Refining a minibinder against a Cucurbita NAC protein

The starting design is a 68-residue minibinder with three helices and a short strand, set against NAC domain-containing protein 72-like from Cucurbita. Nothing here was tested at the bench: every structure and every effect on binding is a computed prediction.

Target sequence: MDSHDCPLLPVGVRFKPTDPQLLQYLHWKIHGQPYFKRAVLDCDLYGEMEPWEIWLRFGGIDGEHLYFFTKLKRSTNNSGRLSAHINRKVGLANGTWSGENSASPIFATKTDNTIIGYCKRFRYENVQLPERHGEWIMHEYSLHQDSIQQAVDLDYVLCRFKKNERLKRKLQKDLEEQQHSKRRMTT

Starting binder sequence: MSDDERVRAEAIELIDALRGYGFELDEDEVVEWLRLALRGEYERLTEVEREFVRIYRRVAKAQAAQRQ

Modelled complex:
Amino acid sequence: MDSHDCPLLPVGVRFKPTDPQLLQYLHWKIHGQPYFKRAVLDCDLYGEMEPWEIWLRFGGIDGEHLYFFTKLKRSTNNSGRLSAHINRKVGLANGTWSGENSASPIFATKTDNTIIGYCKRFRYENVQLPERHGEWIMHEYSLHQDSIQQAVDLDYVLCRFKKNERLKRKLQKDLEEQQHSKRRMTT
Amino acid sequence: MSDDERVRAEAIELIDALRGYGFELDEDEVVEWLRLALRGEYERLTEVEREFVRIYRRVAKAQAAQRQ
Repeated sequence: MDSHDCPLLPVGVRFKPTDPQLLQYLHWKIHGQPYFKRAVLDCDLYGEMEPWEIWLRFGGIDGEHLYFFTKLKRSTNNSGRLSAHINRKVGLANGTWSGENSASPIFATKTDNTIIGYCKRFRYENVQLPERHGEWIMHEYSLHQDSIQQAVDLDYVLCRFKKNERLKRKLQKDLEEQQHSKRRMTT
Repeated sequence: MSDDERVRAEAIELIDALRGYGFELDEDEVVEWLRLALRGEYERLTEVEREFVRIYRRVAKAQAAQRQ
């Protein structure tokens, strides 16, 4: 596959959407309306692909984000009814997207208190793979029910996906300190 | 108005339209895309660049119809 050789956007073009713009993309997706398909792709972030496999497959670039539409996976309780619990397992090696805080509301504008959606932050966690634990950050965007005027599939979300640059910088520093302590370097 | 000045005015309109879709574009790149499109040299544009030009034409057509 040639996914790592296909840049999504040409030189001089950056996709820098605001949170309301991301919700607008999600609205277009849910209502079957046209949108710029290379900006937000379809990928199951709660599926069998590991986060690093997704990153490579879709041409992730350090310091940038990838954006995906994903459908939430609801559990079924013992009575056979759909639970409010969302299954956020990822990959085949016991990884999860673990939530760190409550959902943050997104407002239509900075001066308008109308809530149009929510953003939840998740971190990839896998205690069985310590070299991968914490490497990935994902923000999950959902529409507010009141901002939807037709019966649509509310289980679609938009996910903003990136490497955890804070952890990457820490690991880089630790390697540099280890090399310095092993070797006496003169200027 | 020279053709170069006309193309740059159209490039500014395209950049403004695409900002509404979350994109930030360089003016010189857009000018080149529009020059190629006006010459009919679409094979020299990437598929993404052609898609941006289509978005602009849709917006310009809608604005022209509104003024009629």

The binder lies alongside a target strand, with its Gly22, Glu24 and Asp26 making backbone hydrogen bonds to target Lys16, Arg14 and Gly12, respectively. Binder Phe23 rests against target Leu9, Phe15 and Phe36. The end of the binder's first helix meets target Gln21, Tyr25 and Trp28, its second helix touches Val13, and its third covers Pro10, Val13, Phe36 and Arg38. Each trial alters the incumbent, the best design so far, and only improvements are carried forward.

In trial 1, asparagine in place of binder Asp26 has essentially no predicted effect on binding. This loop residue bonds to target Gly12 through its backbone, which asparagine does too, so the negative charge appears dispensable. The starting design remains the incumbent.

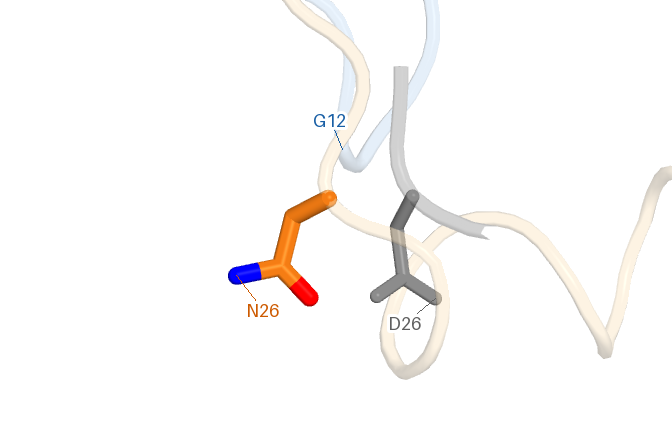
Asparagine in place of binder Asp26 beside target Gly12, with the old side chain gray, the new one orange and the target blue. Each close-up shows one of several predicted models, with close polar atoms joined by dashes; the text counts only contacts that most of the models share.

In trial 2, tyrosine in place of Leu25 leaves the binder's modelled hold about as it was. On the binder's strand, leucine presses against target Val13, whereas tyrosine only grazes Gly12, Val13 and Arg14. The larger ring seems to find no snug fit, and it is not kept.

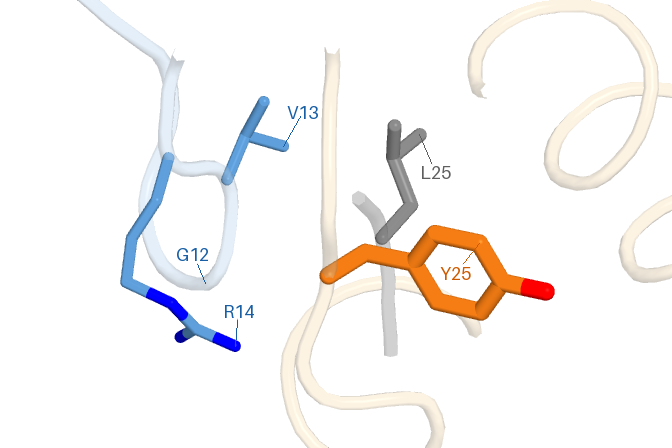
Tyrosine in place of binder Leu25, with target Gly12, Val13 and Arg14.

Trial 3 puts glutamine in place of binder Glu24 and isoleucine in place of Val48, with a neutral predicted influence on binding. Glutamine preserves the backbone bond to target Arg14 and the contact with Lys16. On the third helix, isoleucine still meets target Pro10 and Arg38, though no longer Phe36. Both substitutions are conservative, and neither is retained.

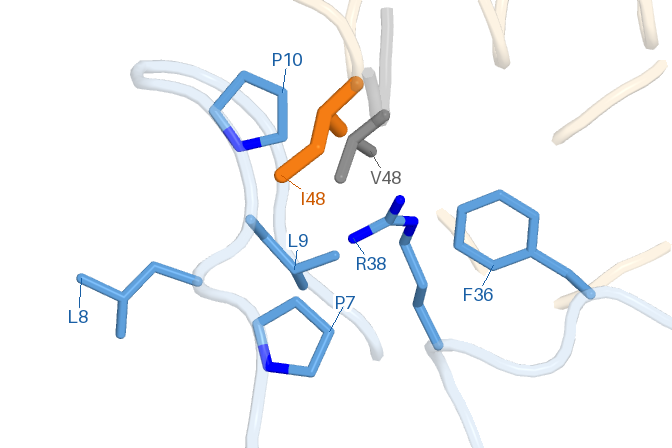
Isoleucine in place of binder Val48, with target residues including Pro10, Phe36 and Arg38.

Introducing phenylalanine in place of binder Tyr21 in trial 4 keeps predicted affinity about level. At the end of the first helix, either residue lies against target Trp28 and bonds through its backbone to Tyr25, and phenylalanine also reaches Phe36. The hydroxyl apparently contributes little, and the incumbent stands.

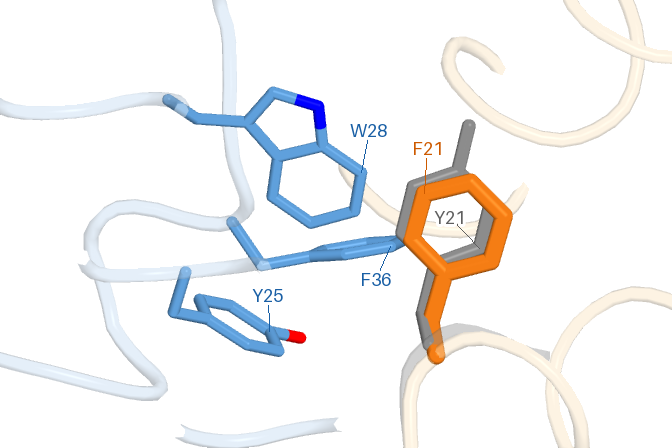
Phenylalanine in place of binder Tyr21, with target Tyr25, Trp28 and Phe36.

In trial 5, asparagine in place of binder Glu47 has no appreciable effect on computed binding. This third-helix glutamate only brushes target Arg38, and asparagine makes no lasting contact. Despite the opposite charges, there was probably little interaction to lose. Glutamate stays.

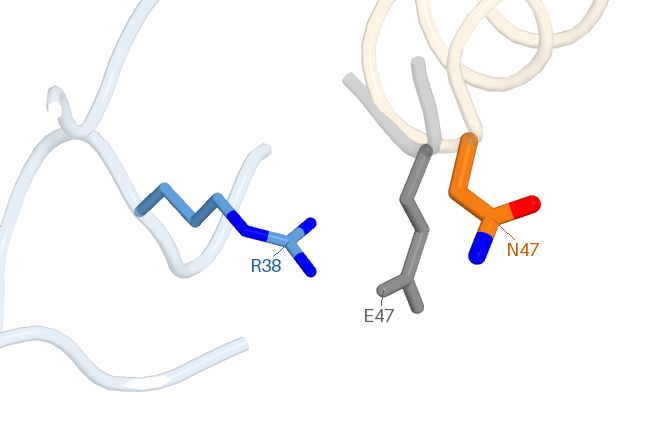
Asparagine in place of binder Glu47, with target Arg38.

In trial 6, valine in place of binder Trp33 leaves the predicted hold much the same. Tryptophan reaches from the second helix to target Val13, while valine falls short of the target. Binder Phe23 now touches Val13, and binder Val48 and Phe52 meet Leu9, which may offset this and other lost contacts. The incumbent is unchanged.

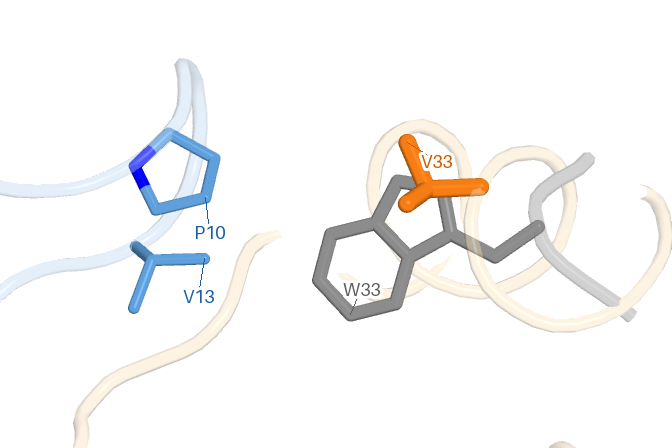
Valine in place of binder Trp33, with target Pro10 and Val13.

Trial 7 combines histidine in place of binder Phe23 with aspartate in place of Glu47, and the pair is predicted to disfavor binding. Histidine keeps target Phe15 but loses Leu9 and Phe36, while aspartate has no stable contact. A smaller, more polar ring plausibly suits this hydrophobic patch less well, although the trial does not separate the substitutions. Both are dropped.

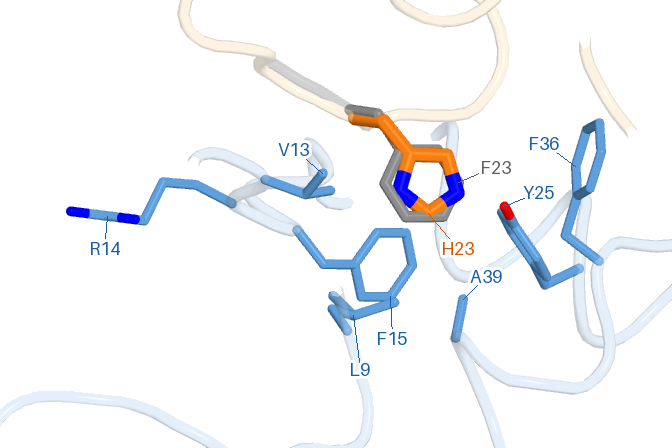
Histidine in place of binder Phe23, with target residues including Leu9, Phe15 and Phe36.

Introducing glutamine in place of binder Gly22 and proline in place of Glu29 in trial 8 lowers predicted affinity. The loop glutamine keeps the backbone bond to target Lys16 and adds contact with Pro17 and Gln21. However, binder Arg19 and Gly20 lose their bonds to Gln21, and binder Tyr21 leaves Trp28. A side chain may crowd this turn, or the proline, which only skims target Val11 and Gly12, may disturb the second helix. Neither is kept.

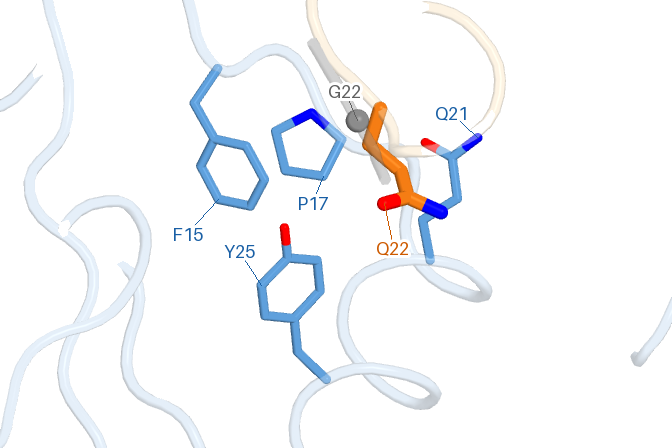
Glutamine in place of binder Gly22, with target Phe15, Pro17, Gln21 and Tyr25.

In trial 9, lysine in place of binder Phe23, phenylalanine in place of Glu24 and proline in place of Glu51 greatly weaken predicted binding. The binder cannot be placed reliably, so there are no new contacts to interpret. A charge facing hydrophobic residues and a proline within the third helix are both plausible liabilities. The set is discarded.

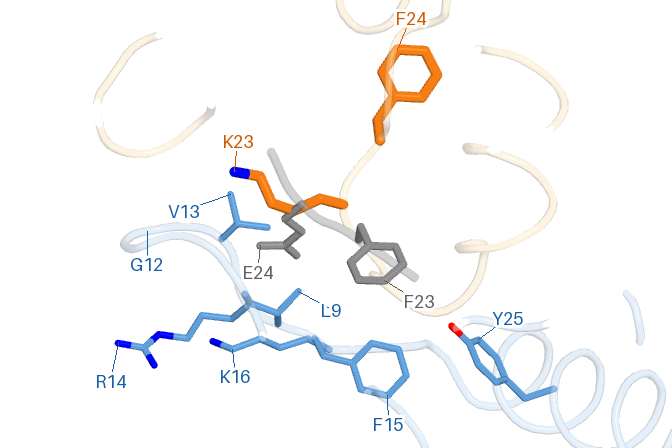
Lysine and phenylalanine in place of binder Phe23 and Glu24, with target residues including Leu9, Arg14, Phe15 and Lys16.

In trial 10, tryptophan in place of binder Phe23 and aspartate in place of Glu47 leave the modelled hold tighter. Tryptophan retains target Leu9, Phe15 and Phe36 and extends to Val13, Arg14 and Ala39, while aspartate scarcely reaches Arg38. Trial 7 carried the same aspartate, so the difference between these two variants belongs to position 23, where the broad indole ring probably fills the patch better. Both substitutions enter the incumbent.

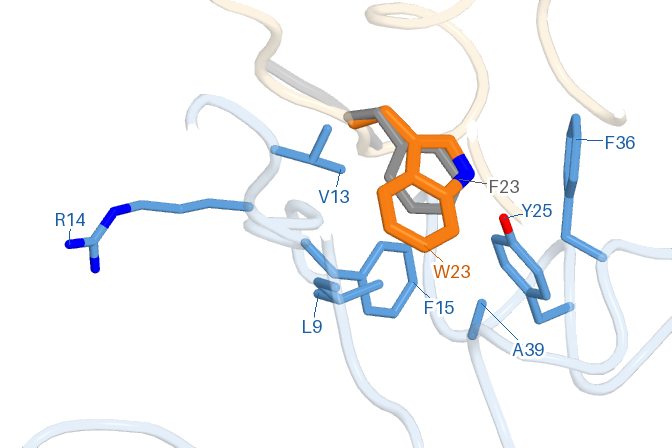
Tryptophan in place of binder Phe23, with target residues including Leu9, Val13, Phe15, Phe36 and Ala39.

In trial 11, tyrosine in place of Ile55 on the binder's third helix is predicted to favor binding. Isoleucine touches target Phe36, whereas tyrosine lies against both Tyr35 and Phe36. An aromatic ring seems well matched to this aromatic loop, though contacts also shift elsewhere, with binder Glu29 and Val30 meeting target Gly12 and binder Trp33 meeting Pro10. Tyr55 is carried forward.

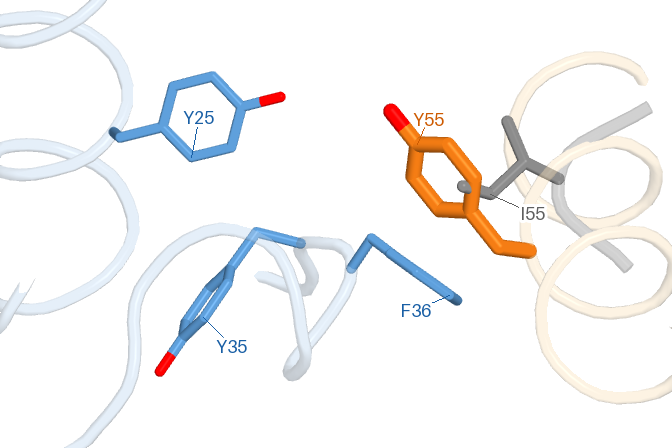
Tyrosine in place of binder Ile55, with the old binder laid onto the new pose beside target Tyr25, Tyr35 and Phe36.

Introducing histidine in place of binder Tyr21 and threonine in place of Val48 in trial 12 lowers computed affinity. Histidine preserves the contacts with target Tyr25 and Trp28, but threonine trades Leu9, Pro10 and Arg38 for Leu8. Threonine resembles valine with a hydroxyl replacing a methyl, so added polarity on a largely nonpolar surface is a possible cause. The pair is rejected.

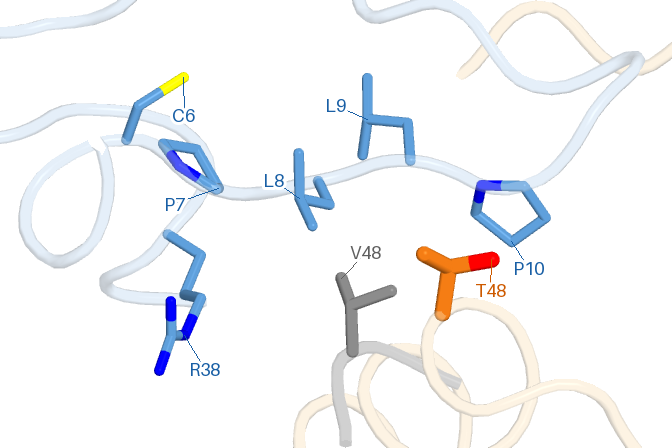
Threonine in place of binder Val48, with target residues including Leu8, Leu9, Pro10 and Arg38.

In trial 13, threonine in place of binder Val48 and leucine in place of Phe52 sharply weaken predicted binding. Threonine retains only target Pro10, while leucine keeps Val13 and Phe36 but loses Pro10. These positions sit a turn apart on the third helix, so the substitutions appear to thin out one shared packing surface. The incumbent stands.

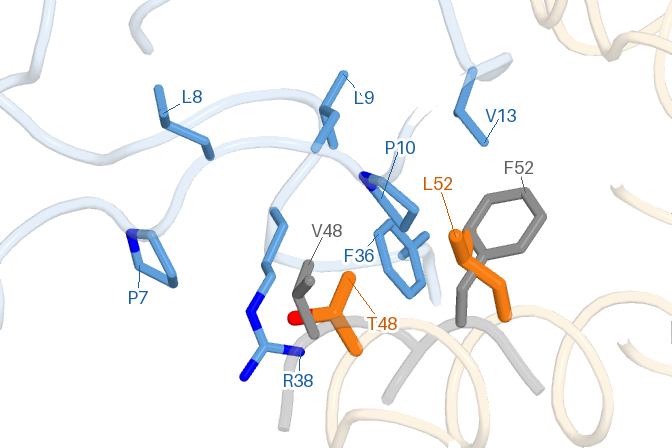
Threonine and leucine in place of binder Val48 and Phe52, with target residues including Leu9, Pro10, Val13 and Phe36.

In trial 14, leucine in place of binder Phe52, on its own, leaves the predicted hold looser. Leucine again misses target Pro10, as does binder Trp33, suggesting that the ring's reach matters as well as its hydrophobicity. The setback is smaller than in trial 13, which implies that Thr48 added a cost there. Phenylalanine stays.

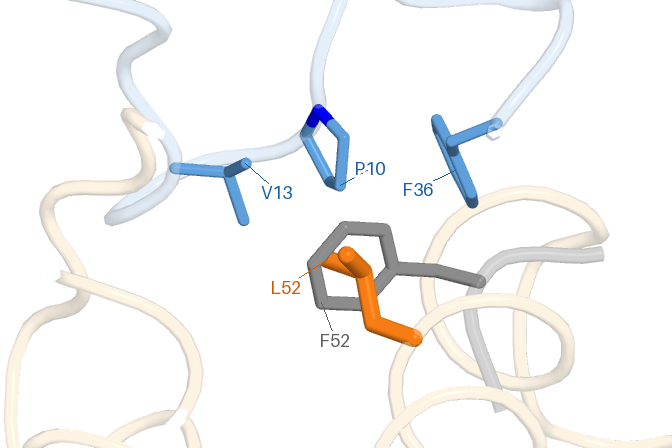
Leucine in place of binder Phe52, with target Pro10, Val13 and Phe36.

Trial 15 puts methionine in place of binder Trp23, serine in place of Asp26 and tryptophan in place of Arg58, with a roughly neutral influence on modelled binding. Methionine covers less than tryptophan but keeps target Leu9, Phe15 and Phe36. Serine preserves the backbone bond to Gly12, and Trp58 settles against target Pro34, which arginine hardly reached. Each may be tolerated, or gains and losses may cancel. None is adopted.

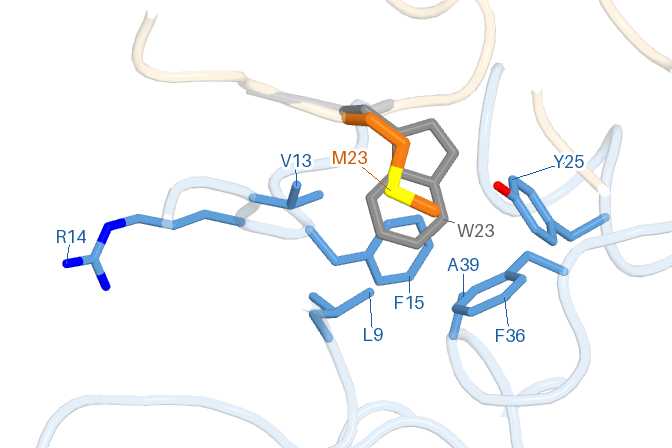
Methionine in place of binder Trp23, with target residues including Leu9, Phe15 and Phe36.

Introducing glutamine in place of binder Glu24 and tyrosine in place of Glu49 in trial 16 greatly lowers predicted affinity. Glutamine keeps target Arg14 and Lys16, and tyrosine, on the third helix, keeps Pro10. The second helix loses contacts with Gly12 and Pro10, but that hardly explains so large a drop. Gln24 was tolerated in trial 3, which casts suspicion on the bulky tyrosine or on removing both charges together. Both glutamates stay.

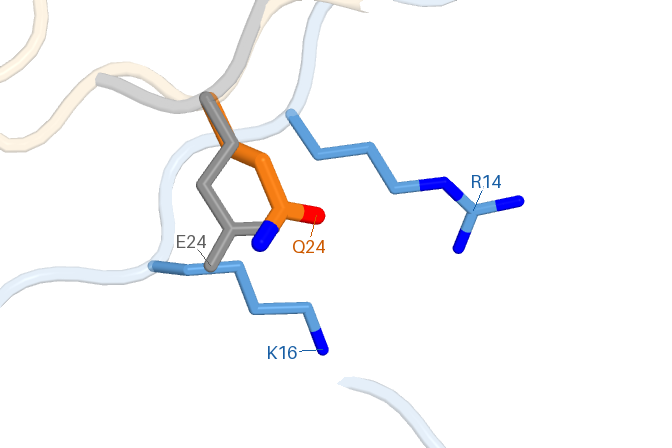
Glutamine in place of binder Glu24, with target Arg14 and Lys16.

In trial 17, valine in place of binder Trp23, leucine in place of Trp33 and leucine in place of Glu49 severely weaken computed binding. Valine reaches only target Phe36, and neither leucine maintains contact where the old residues met Pro10. The hydrogen bond from Trp33 to the backbone of target Val11 also disappears. An underfilled hydrophobic patch probably contributes, but the losses cannot be separated, and the set is dropped.

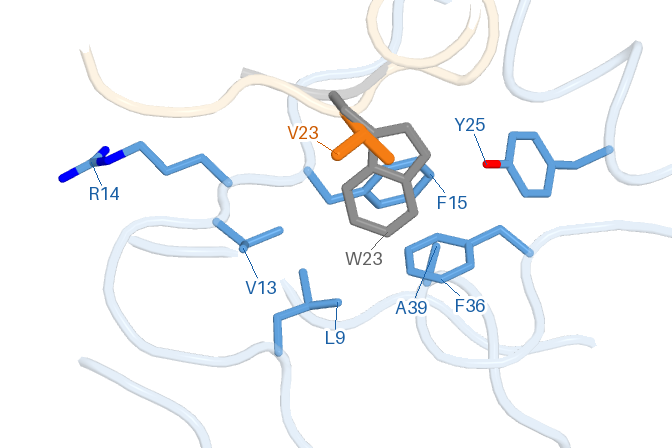
Valine in place of binder Trp23, with target residues including Leu9, Val13, Phe15 and Phe36.

In trial 18, histidine in place of binder Tyr21, glutamate in place of Asp26 and arginine in place of Glu29 leave the predicted hold tighter. Histidine keeps target Tyr25 and Trp28, and glutamate adds packing against Gly12 to the existing backbone bond. Arginine, on the second helix, gives up Gly12 but bonds to the backbone of Val11 as binder Trp33 stops doing so. A long hydrogen-bond donor may suit this target loop, though no single substitution can take the credit. All three are kept.

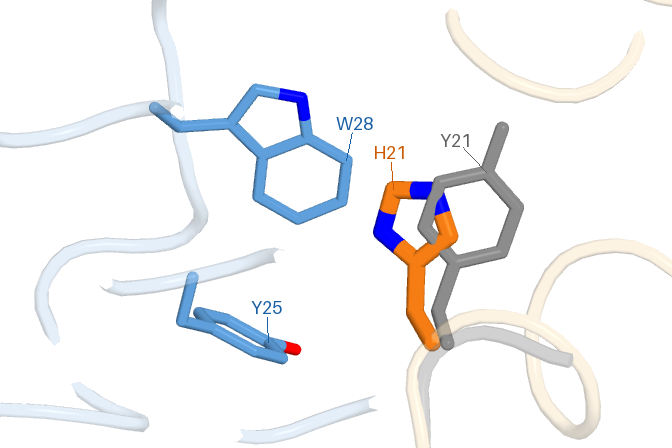
Histidine in place of binder Tyr21, with target Tyr25 and Trp28.

This incumbent is the best design overall, with a confidently modelled interface and far better predicted binding than the start. It carries His21, Trp23, Glu26, Arg29, Asp47 and Tyr55.

Final binder sequence: MSDDERVRAEAIELIDALRGHGWELEEDRVVEWLRLALRGEYERLTDVEREFVRYYRRVAKAQAAQRQ

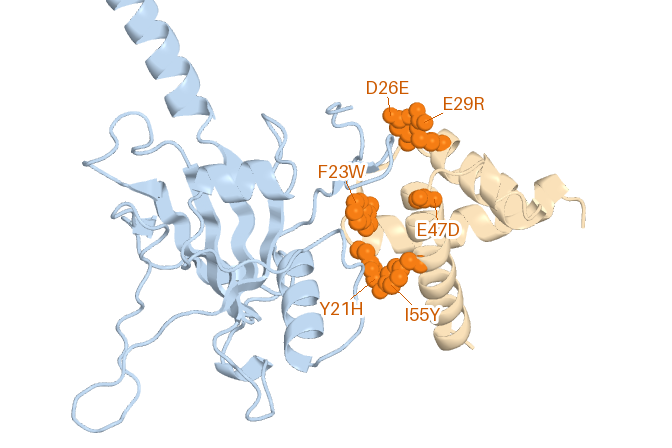
The whole final complex, with the target pale blue, the binder pale orange and the side chains that differ from the start as orange spheres.

The predictions favor a binder that pairs its backbone with the target from Gly12 to Lys16 and covers the neighboring hydrophobic surface with large side chains. Binder positions 22, 24 and 26 supply the pairing, and position 26 accepts several polar residues. At position 23, tryptophan gives the broadest coverage around target Leu9, Phe15 and Phe36, with phenylalanine and methionine also workable. On the third helix, the favored arrangement is a nonpolar branched residue at 48 against target Pro10, phenylalanine at 52 spanning Pro10, Val13 and Phe36, and tyrosine at 55 against Tyr35 and Phe36. At the edges, several rings serve at position 21 beside target Trp28, and the best design has Arg29 bonding to target Val11 and Glu51 forming a salt bridge with target Arg38.

The predictions argue most directly against leucine at 52 and threonine at 48. With less certainty, since these came in combinations, they also discourage small, polar or charged residues at 23, replacing Gly22 or Glu49, and putting proline into the helices that face the target.